Interviewer: Let's start with the two sequences. What is the target, and what does the binder look like at the outset?

Designer: The target is translation initiation factor 6 from the archaeal TACK group, possibly one domain of it.

Target sequence: MPIELATIYGSEYVGAFSLATDKYVLIPKDADEKFRKIVEDNLKVPAYRVSIGASPLIGILAVGNSHGLLLPFITLTEEFDFLKRELGVEMSILPSVKTALGNMILVNDKAAIVHEDFTKSEMKIIEDVLDVEVVKGSLGGIKLVGSVAVANNKGALIHPMTSDEEAKWVSEVLGVRVDVGTVMMGSYLLRVAMVLNSKGAIIAPSTTGPEIARIEQVLLL

The binder is a 65-residue minibinder.

Starting binder sequence: MSSKVLVEFSFKWKGKKYTVYIKKDGTIVVVRNDDPSVRKEFRLGALDEAFAKFAELVHEWLEEQ

Backbone model:
Amino acid sequence: MPIELATIYGSEYVGAFSLATDKYVLIPKDADEKFRKIVEDNLKVPAYRVSIGASPLIGILAVGNSHGLLLPFITLTEEFDFLKRELGVEMSILPSVKTALGNMILVNDKAAIVHEDFTKSEMKIIEDVLDVEVVKGSLGGIKLVGSVAVANNKGALIHPMTSDEEAKWVSEVLGVRVDVGTVMMGSYLLRVAMVLNSKGAIIAPSTTGPEIARIEQVLLL
Amino acid sequence: MSSKVLVEFSFKWKGKKYTVYIKKDGTIVVVRNDDPSVRKEFRLGALDEAFAKFAELVHEWLEEQ
């Protein structure tokens, strides 16, 4: 099974604390060895232990794909230097007061849908670092597109208040199949409940069997 | 259950250092390190909502200072 249920810090919000791509996964410095092994075994990429702004909220604060990693302005020099040395991907710190980049950007290796409040200069940096086309948008009236959707290079799952027209638009932009779903018995805040790539997913344990089946079907896991 | 601090981090804004706490019950606290009477609490009632909203809430409060 490419899907595993796990917690970190006694919390189901594995996606708040982790960031995965098809090239790497970032986990907190003090994540236990059991969590690290689950992550590497299911996602099939090396795990790197780091903090962002001395915070374990990696999946909320940073955003990345297989091409690059974009970091918020609170990132420490030693954190940036470590990641630059270890990952070998394009990297930048966004010179913006927008801190929770993971909540604001939905990305795969083809495109990014970004929060409507990003400036043109910020969008150019996102485009350059992640090597993707960038478009502004919201999903079902929610501007925090990264909080309410997840994507890999095979599919995207978006929150259930999203219209059929919006789902088609996301599919065209990201170049993947799209459908709606929930986690944790009906939650629409998808990002914090899971960390995933094209090989597997780690999901909040209260997520039901039908929800897991939908995730697997849509993201082709 | 008593509210436990799950996440704590600090940053600089316009020359001042601030610390943000996110509690397991979904409470967000931002405090100015050199003057703790300069502070704000946001009670969202759910941790996932706090994770989704803390950055906007804190930034909006900082702009009002």

Interviewer: Where on the target does it sit?

Designer: On a largely greasy surface built from helices and loops. Target residues Tyr13, Phe17, Leu57, Ile60 and Val192 form much of it, with polar groups such as Ser11 and Asn103 among them. The binder meets it with its first strand, residues 6 to 11, and its helix, from residue 47 on. Every structure and every binding effect we discuss is computed, not measured.

Interviewer: The first mutant is Ala52→Ser, on the binder's helix. What does Ala52 do?

Designer: Its backbone hydrogen-bonds to target Asn103, while the small side chain adds little. In the mutant, computed binding goes down, so the starting design remains the baseline. Ser52 keeps that same backbone bond, so the contacts don't explain the loss.

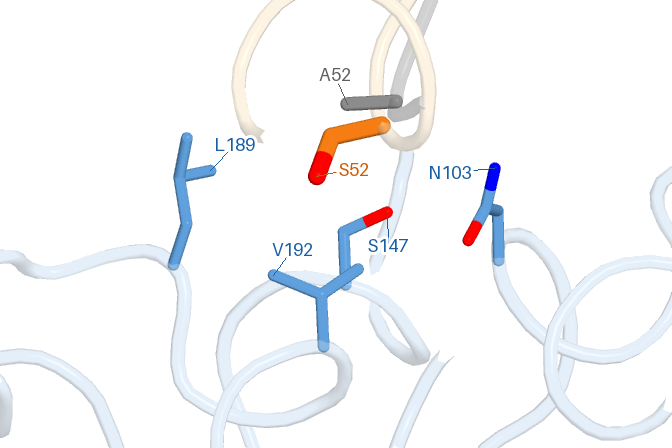
Binder mutation Ala52→Ser, with target residues Asn103, Ser147, Leu189 and Val192. Dashes in these pictures mark polar contacts in a single prediction; the discussion ignores those that don't recur across predictions.

Interviewer: Next is Leu47→Tyr, at the start of the helix. What does the leucine touch?

Designer: It rests against target Tyr13. The mutation is predicted to weaken binding greatly, and the baseline stands. The model no longer settles on a placement it trusts, so there are no new contacts to read. Tyrosine is bulkier and carries a polar hydroxyl, and perhaps this spot can't take both.

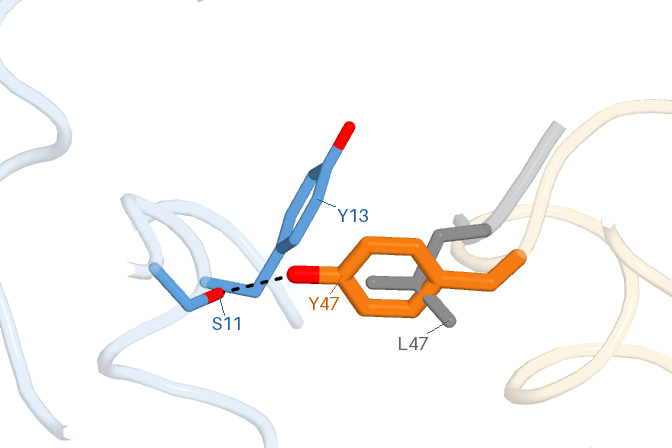
Binder mutation Leu47→Tyr, with target residues Ser11 and Tyr13.

Interviewer: Leu6→Ile is a subtle swap on the first strand. What is there before it?

Designer: Leu6 lies against target Phe17. With isoleucine, computed binding goes up, and this mutant becomes the baseline. Ile6 now touches target Tyr13, and its backbone hydrogen-bonds to Ser11. Both side chains are greasy and similar in size, so the gain probably reflects how the strand settles rather than new chemistry.

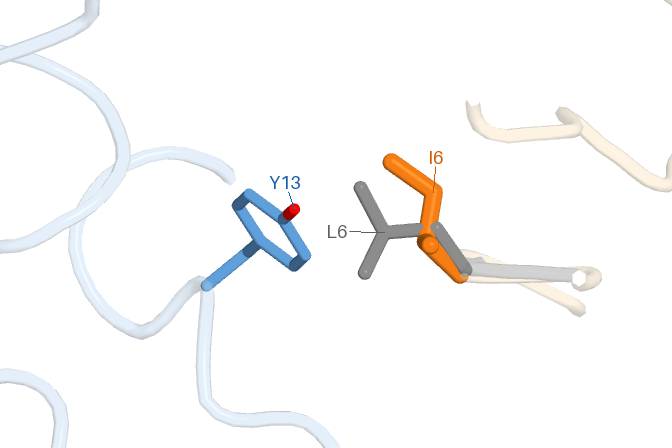
Binder mutation Leu6→Ile, with target residue Tyr13.

Interviewer: Then three helix mutations together: Glu49→Gln, Phe51→Gly and His59→Phe.

Designer: In the baseline, Glu49 only grazes target Leu144, Phe51 contacts Ile60 and Val192, and His59 contacts Ile74. The combination is predicted to bind far more weakly, so it is dropped. No trustworthy placement emerges. Glycine removes the whole aromatic side chain at 51, which may well matter, but the three changes can't be separated here.

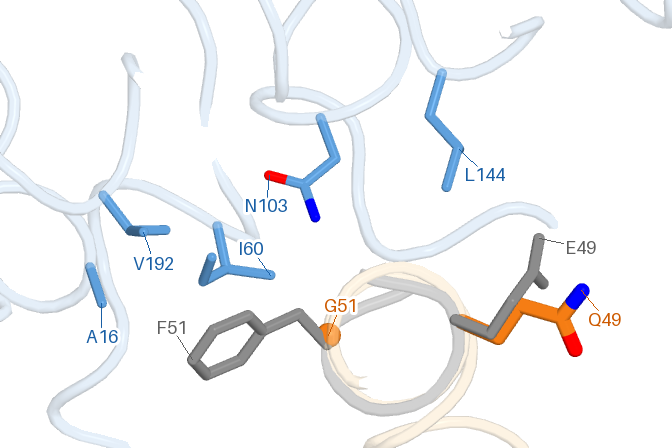
Binder mutations Phe51→Gly and Glu49→Gln, with target residues Ala16, Ile60, Asn103, Leu144 and Val192.

Interviewer: Back to the strand with Val7→Leu, one greasy residue for a slightly larger one. What does Val7 touch?

Designer: Target Phe17 and Leu57. Computed binding falls a long way, and the baseline keeps its valine. Leu7 holds both contacts and adds Pro56, yet the whole binder shifts. Phe51 gains Tyr13 and a backbone hydrogen bond to Asn103, but Ile6 loses its backbone bond to Ser11, Leu47 leaves Leu189 and Asp48 leaves Leu144. The extra bulk may be what pushes the binder out of place.

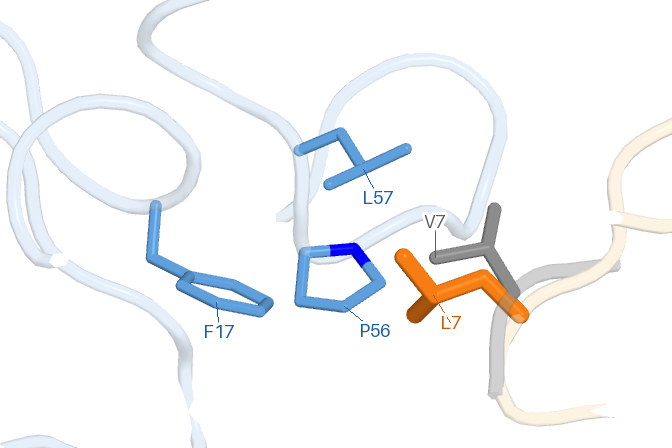
Binder mutation Val7→Leu, with target residues Phe17, Pro56 and Leu57.

Interviewer: The next mutant combines Arg39→Glu, Phe51→Leu and Phe54→Ala. What are those residues doing?

Designer: Arg39 has no steady contact with the target. Phe51 sits on target Ile60 and Val192, and Phe54 on Leu57 and Leu61. Together the mutations are predicted to weaken binding severely, and none is kept. Leu51 retains only Val192, Ala54 just grazes Leu57, and the binder moves, costing helix contacts to Leu144 and Thr99. Less greasy surface is a plausible cause, though no single mutation can be blamed.

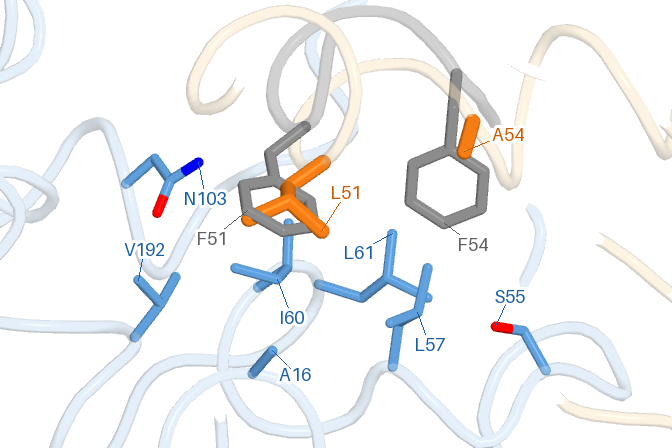
Binder mutations Phe51→Leu and Phe54→Ala, with target residues Ala16, Ser55, Leu57, Ile60, Leu61, Asn103 and Val192.

Interviewer: Phe54→Val tests one of those positions alone. Phe54 still touches Leu57 and Leu61?

Designer: Yes, both on the target. This mutant is predicted to strengthen binding, and valine enters the baseline. Val54 itself keeps only Leu57. Elsewhere, Phe9 picks up target Tyr9 and Phe17, and Phe51 picks up Tyr13, while Val7 loses Leu57, Phe9 loses Ser55 and Leu47 loses Tyr13. A smaller greasy side chain may let neighbouring residues sit closer.

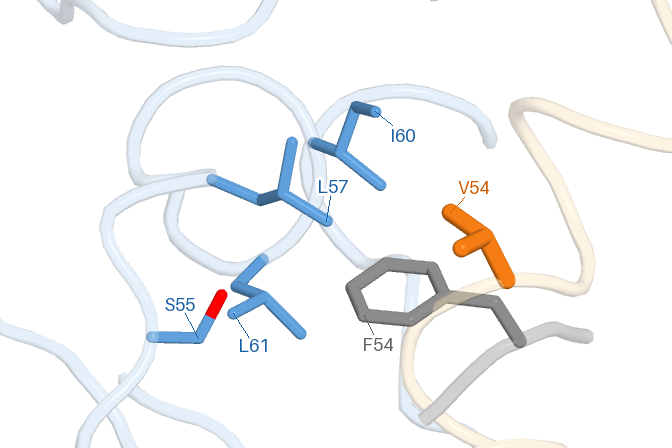
Binder mutation Phe54→Val, with target residues Ser55, Leu57, Ile60 and Leu61.

Interviewer: Another triple: Glu8→Lys and Phe9→Ile on the strand, with Glu56→Tyr on the helix.

Designer: Glu8 only brushes target Tyr9. Phe9 is busier, touching Tyr9, Phe17, Pro56 and Leu57, and Glu56 rests on Thr99. Computed binding drops heavily, and the baseline is unchanged. Lys8 finds no steady contact and Ile9 loses Tyr9, while Tyr56 adds Phe73 and Val97. The binder also shifts, with Val7 losing Phe17 and Val54 losing Leu57. Isoleucine can't offer the flat aromatic face of phenylalanine, but the share of each mutation is unknown.

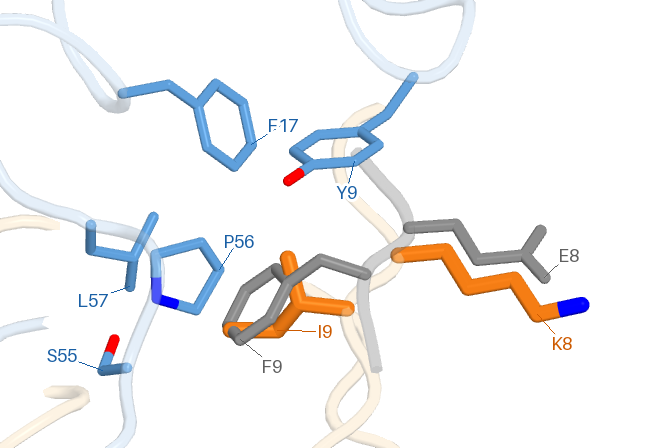
Binder mutations Phe9→Ile and Glu8→Lys, with target residues Tyr9, Phe17, Ser55, Pro56 and Leu57.

Interviewer: Ser10→Ala removes a hydroxyl from the strand. Is that hydroxyl doing anything?

Designer: Ser10 merely skims target Pro56. Computed binding is essentially unchanged, and the baseline keeps serine. Ala10 skims the same proline, which fits a side chain that contributes little to the interface.

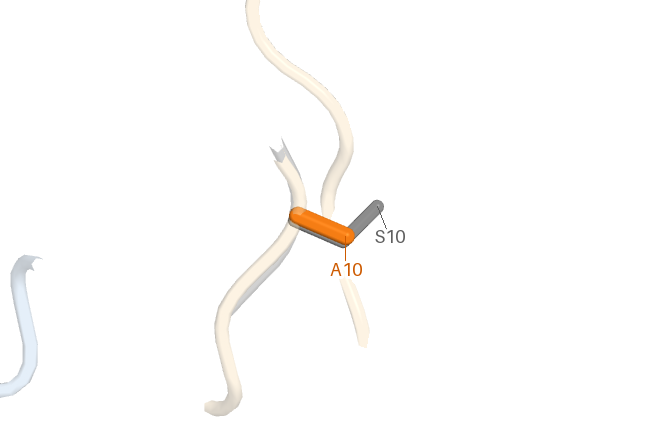
Binder mutation Ser10→Ala, with no target residue close enough to be drawn.

Interviewer: And Phe9→Tyr, which adds a hydroxyl to that well-connected ring?

Designer: Phe9 touches target Tyr9, Phe17, Pro56 and Leu57. The prediction barely moves, so phenylalanine stays in the baseline. Tyr9 on the binder reaches the same four residues. Both side chains are large and aromatic, which probably explains why they are interchangeable here.

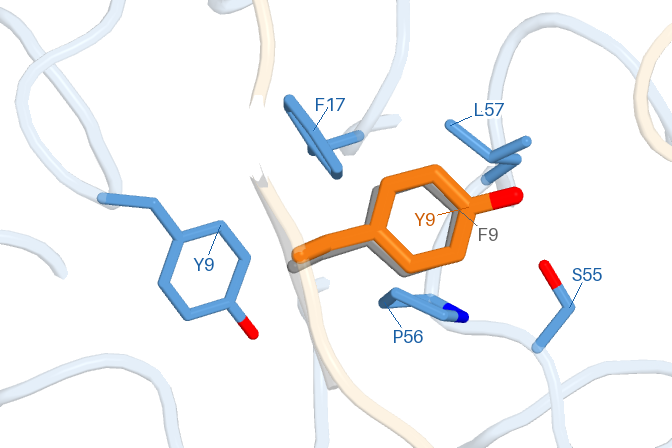
Binder mutation Phe9→Tyr, with target residues Tyr9, Phe17, Ser55, Pro56 and Leu57.

Interviewer: Now Ile6→Tyr, Phe51→Val and His59→Phe in one mutant.

Designer: Ile6 touches target Tyr13, with its backbone bonded to Ser11. Phe51 covers Tyr13, Ile60, Leu189 and Val192, and His59 meets Ile74. The trio is predicted to bind much more weakly and is set aside. Tyr6 gains side-chain hydrogen bonds to Ser11 and to the backbone of Glu12, and Phe59 adds Leu61 and Thr99. But Val51 keeps only Tyr13 and Val192, and as the binder shifts, Phe9 loses Tyr9 and Phe17. The smaller side chain at 51 may be costly, though the mixture leaves that open.

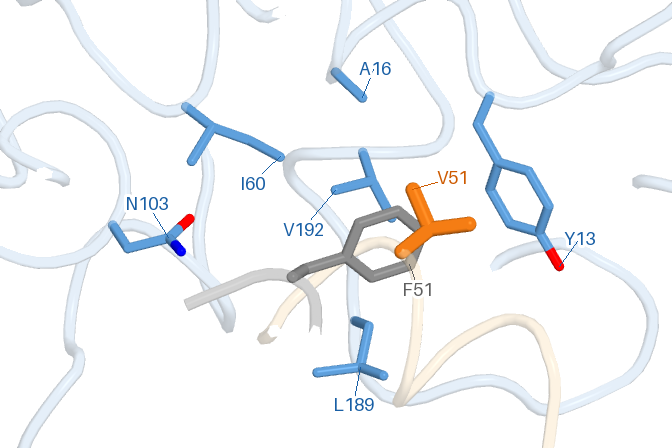
Binder mutation Phe51→Val, with target residues Tyr13, Ala16, Ile60, Asn103, Leu189 and Val192.

Interviewer: Glu8→Leu trades a charge for a greasy side chain. What is at stake there?

Designer: Little, on paper: Glu8 only grazes target Tyr9. Even so, computed binding goes down sharply, and glutamate remains. Leu8 grazes Tyr9 and Phe17, so contacts alone don't account for such a large drop.

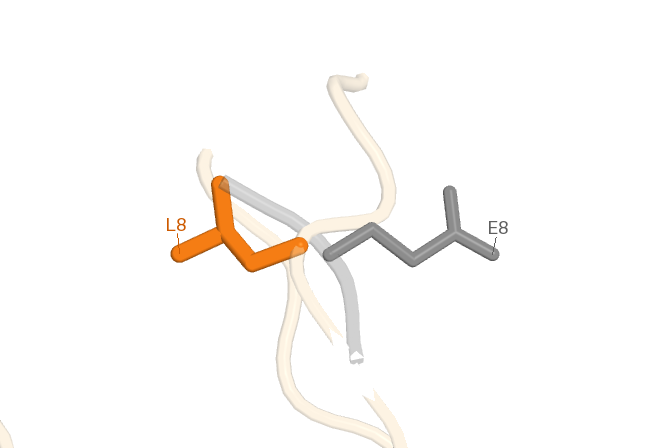
Binder mutation Glu8→Leu, with no target residue close enough to be drawn.

Interviewer: Phe51→Tyr keeps the ring and adds only a hydroxyl. What surrounds that ring?

Designer: Target Tyr13, Ile60, Leu189 and Val192. The mutation is predicted to weaken binding drastically, so the baseline holds on to phenylalanine. The model gives no placement worth trusting. A polar hydroxyl is probably unwelcome among mostly greasy neighbours.

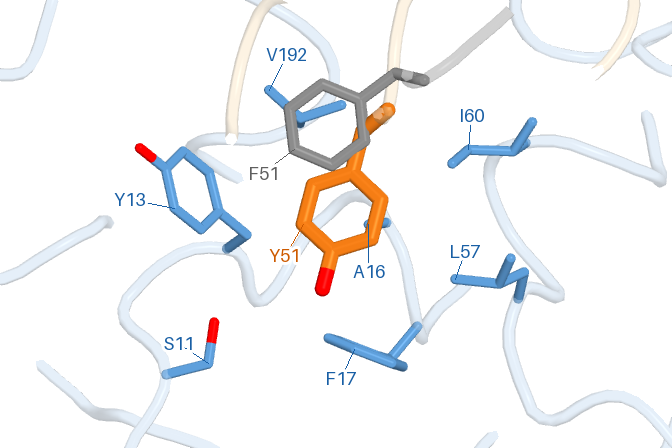
Binder mutation Phe51→Tyr, with target residues Ser11, Tyr13, Ala16, Phe17, Leu57, Ile60 and Val192.

Interviewer: The next mutant has Ile6→Leu, Ala46→Ser and Ala52→Tyr. What do the old residues contribute?

Designer: Ile6 touches target Tyr13 and bonds through its backbone to Ser11. Ala46, in a loop, has no steady contact, and Ala52 lightly brushes Ala100, Asn103 and Leu144. Together they are predicted to strengthen binding, and all three join the baseline. Leu6 keeps both of isoleucine's interactions, and Ser46 still touches nothing steadily. Tyr52 lies firmly against Ala100, Met104 and Leu144. That larger aromatic surface is the most visible change, but the gain belongs to the set.

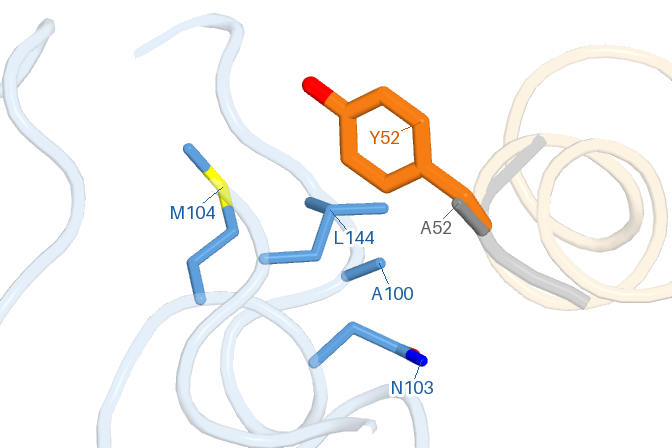
Binder mutation Ala52→Tyr, with target residues Ala100, Asn103, Met104 and Leu144.

Interviewer: Phe51→His puts a different ring at 51. What does the phenylalanine hold now?

Designer: Target Tyr13, Ile60 and Val192. Computed binding collapses by a wide margin, and histidine is rejected. Again there is no dependable placement. Histidine is smaller and more polar than phenylalanine, a likely mismatch for this greasy patch.

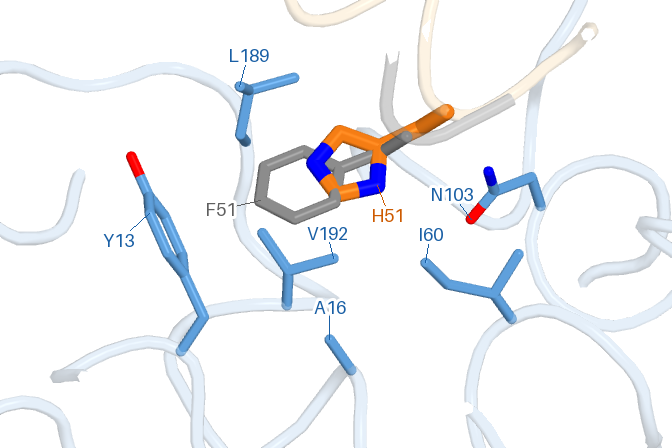
Binder mutation Phe51→His, with target residues Tyr13, Ala16, Ile60, Asn103, Leu189 and Val192.

Interviewer: Tyr52→Ile examines the new tyrosine by itself. It touches Ala100, Met104 and Leu144?

Designer: Yes, all on the target. Replacing it is predicted to weaken binding by a large amount, so tyrosine stays. Ile52 keeps Leu144 and gains a backbone hydrogen bond to Asn103, but Ala100 and Met104 are lost. So are Leu6's contacts with Ser11 and Tyr13, and Leu47's with Leu189. Isoleucine is smaller and has no ring, which probably leaves this area poorly covered.

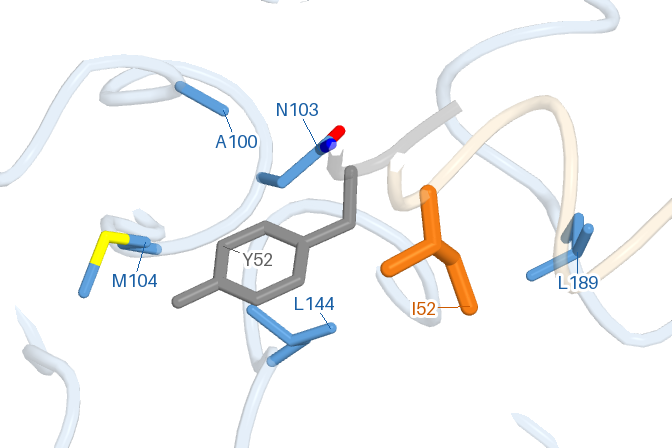
Binder mutation Tyr52→Ile, with target residues Ala100, Asn103, Met104, Leu144 and Leu189.

Interviewer: Then Phe51→Val, Tyr52→Ile and Glu56→Gln together.

Designer: Phe51 covers target Tyr13, Ile60 and Val192, Tyr52 covers Ala100, Met104 and Leu144, and Glu56 touches Thr99. Binding is computed to be far weaker, and the baseline is untouched. No reliable placement appears. Two neighbouring aromatic side chains shrink at once, a reasonable suspect, but the effect of Gln56 can't be told apart.

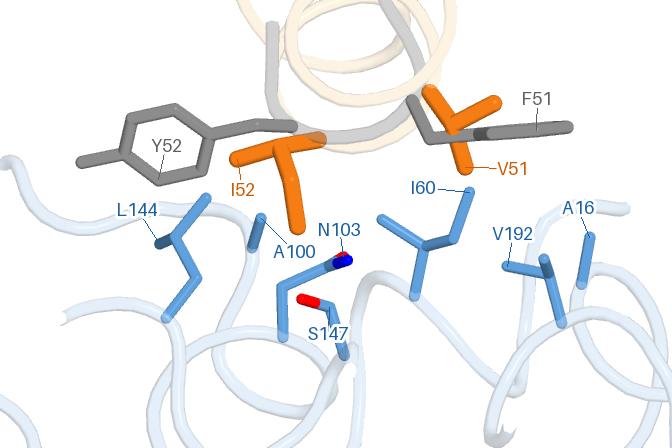
Binder mutations Tyr52→Ile and Phe51→Val, with target residues Ala16, Ile60, Ala100, Asn103, Leu144, Ser147 and Val192.

Interviewer: And Leu6→Val, another greasy swap on the strand?

Designer: Leu6 touches target Tyr13, with its backbone bonded to Ser11. The mutant comes out level with the baseline, which keeps leucine. Val6 preserves both interactions, and Phe51 gains Ala16. A compact greasy side chain seems to be enough here.

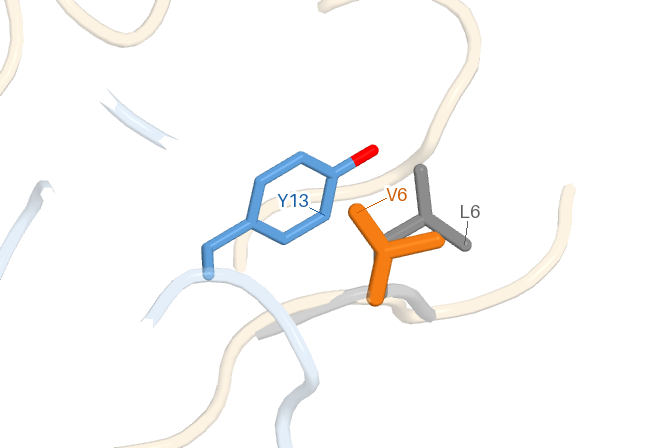
Binder mutation Leu6→Val, with target residue Tyr13.

Interviewer: So which design is the best overall?

Designer: The baseline as it now stands, with Ser46, Tyr52 and Val54 as its differences from the start. Position 6 went to isoleucine and came back to leucine. It is predicted to bind far more strongly than the starting design.

Final binder sequence: MSSKVLVEFSFKWKGKKYTVYIKKDGTIVVVRNDDPSVRKEFRLGSLDEAFYKVAELVHEWLEEQ

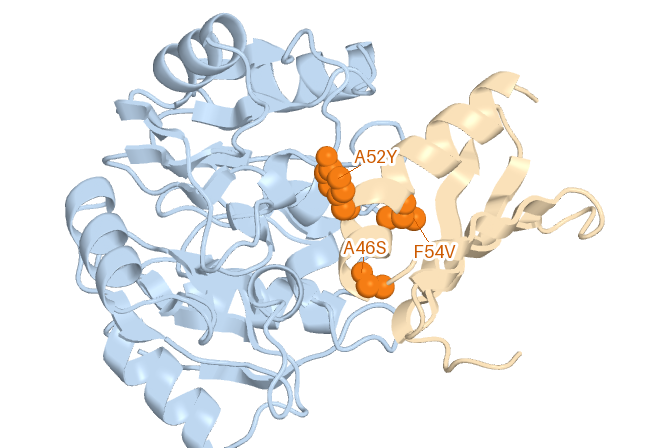
The whole final complex, target in pale blue and binder in pale orange, with side chains that differ from the start as orange spheres.

Interviewer: What does this target want from a binder?

Designer: The predictions favor a greasy strand and a helix with well-placed aromatics. Phe51 is the clearest case: tyrosine and histidine each fail badly alone, and glycine, leucine and valine appear only in combinations that also fail. Next to it, a large aromatic suits position 52. Tyrosine far outperforms isoleucine there, although its arrival came with two other mutations.

Bigger isn't always better. Position 54 favors valine over phenylalanine, position 7 favors valine over leucine, and position 47 favors leucine over tyrosine. On the strand, position 9 accepts phenylalanine or tyrosine, while isoleucine was tried only in company. Position 6 does well with leucine, isoleucine or valine, and position 10 tolerates serine or alanine.

Interviewer: And what should be avoided?

Designer: Polar groups at 51, extra bulk at 7 or 47, and a greasy residue at 8, where glutamate is favored for reasons the contacts don't show. Changes at 49, 56 and 59 appear only within failing combinations, so their own effects remain open.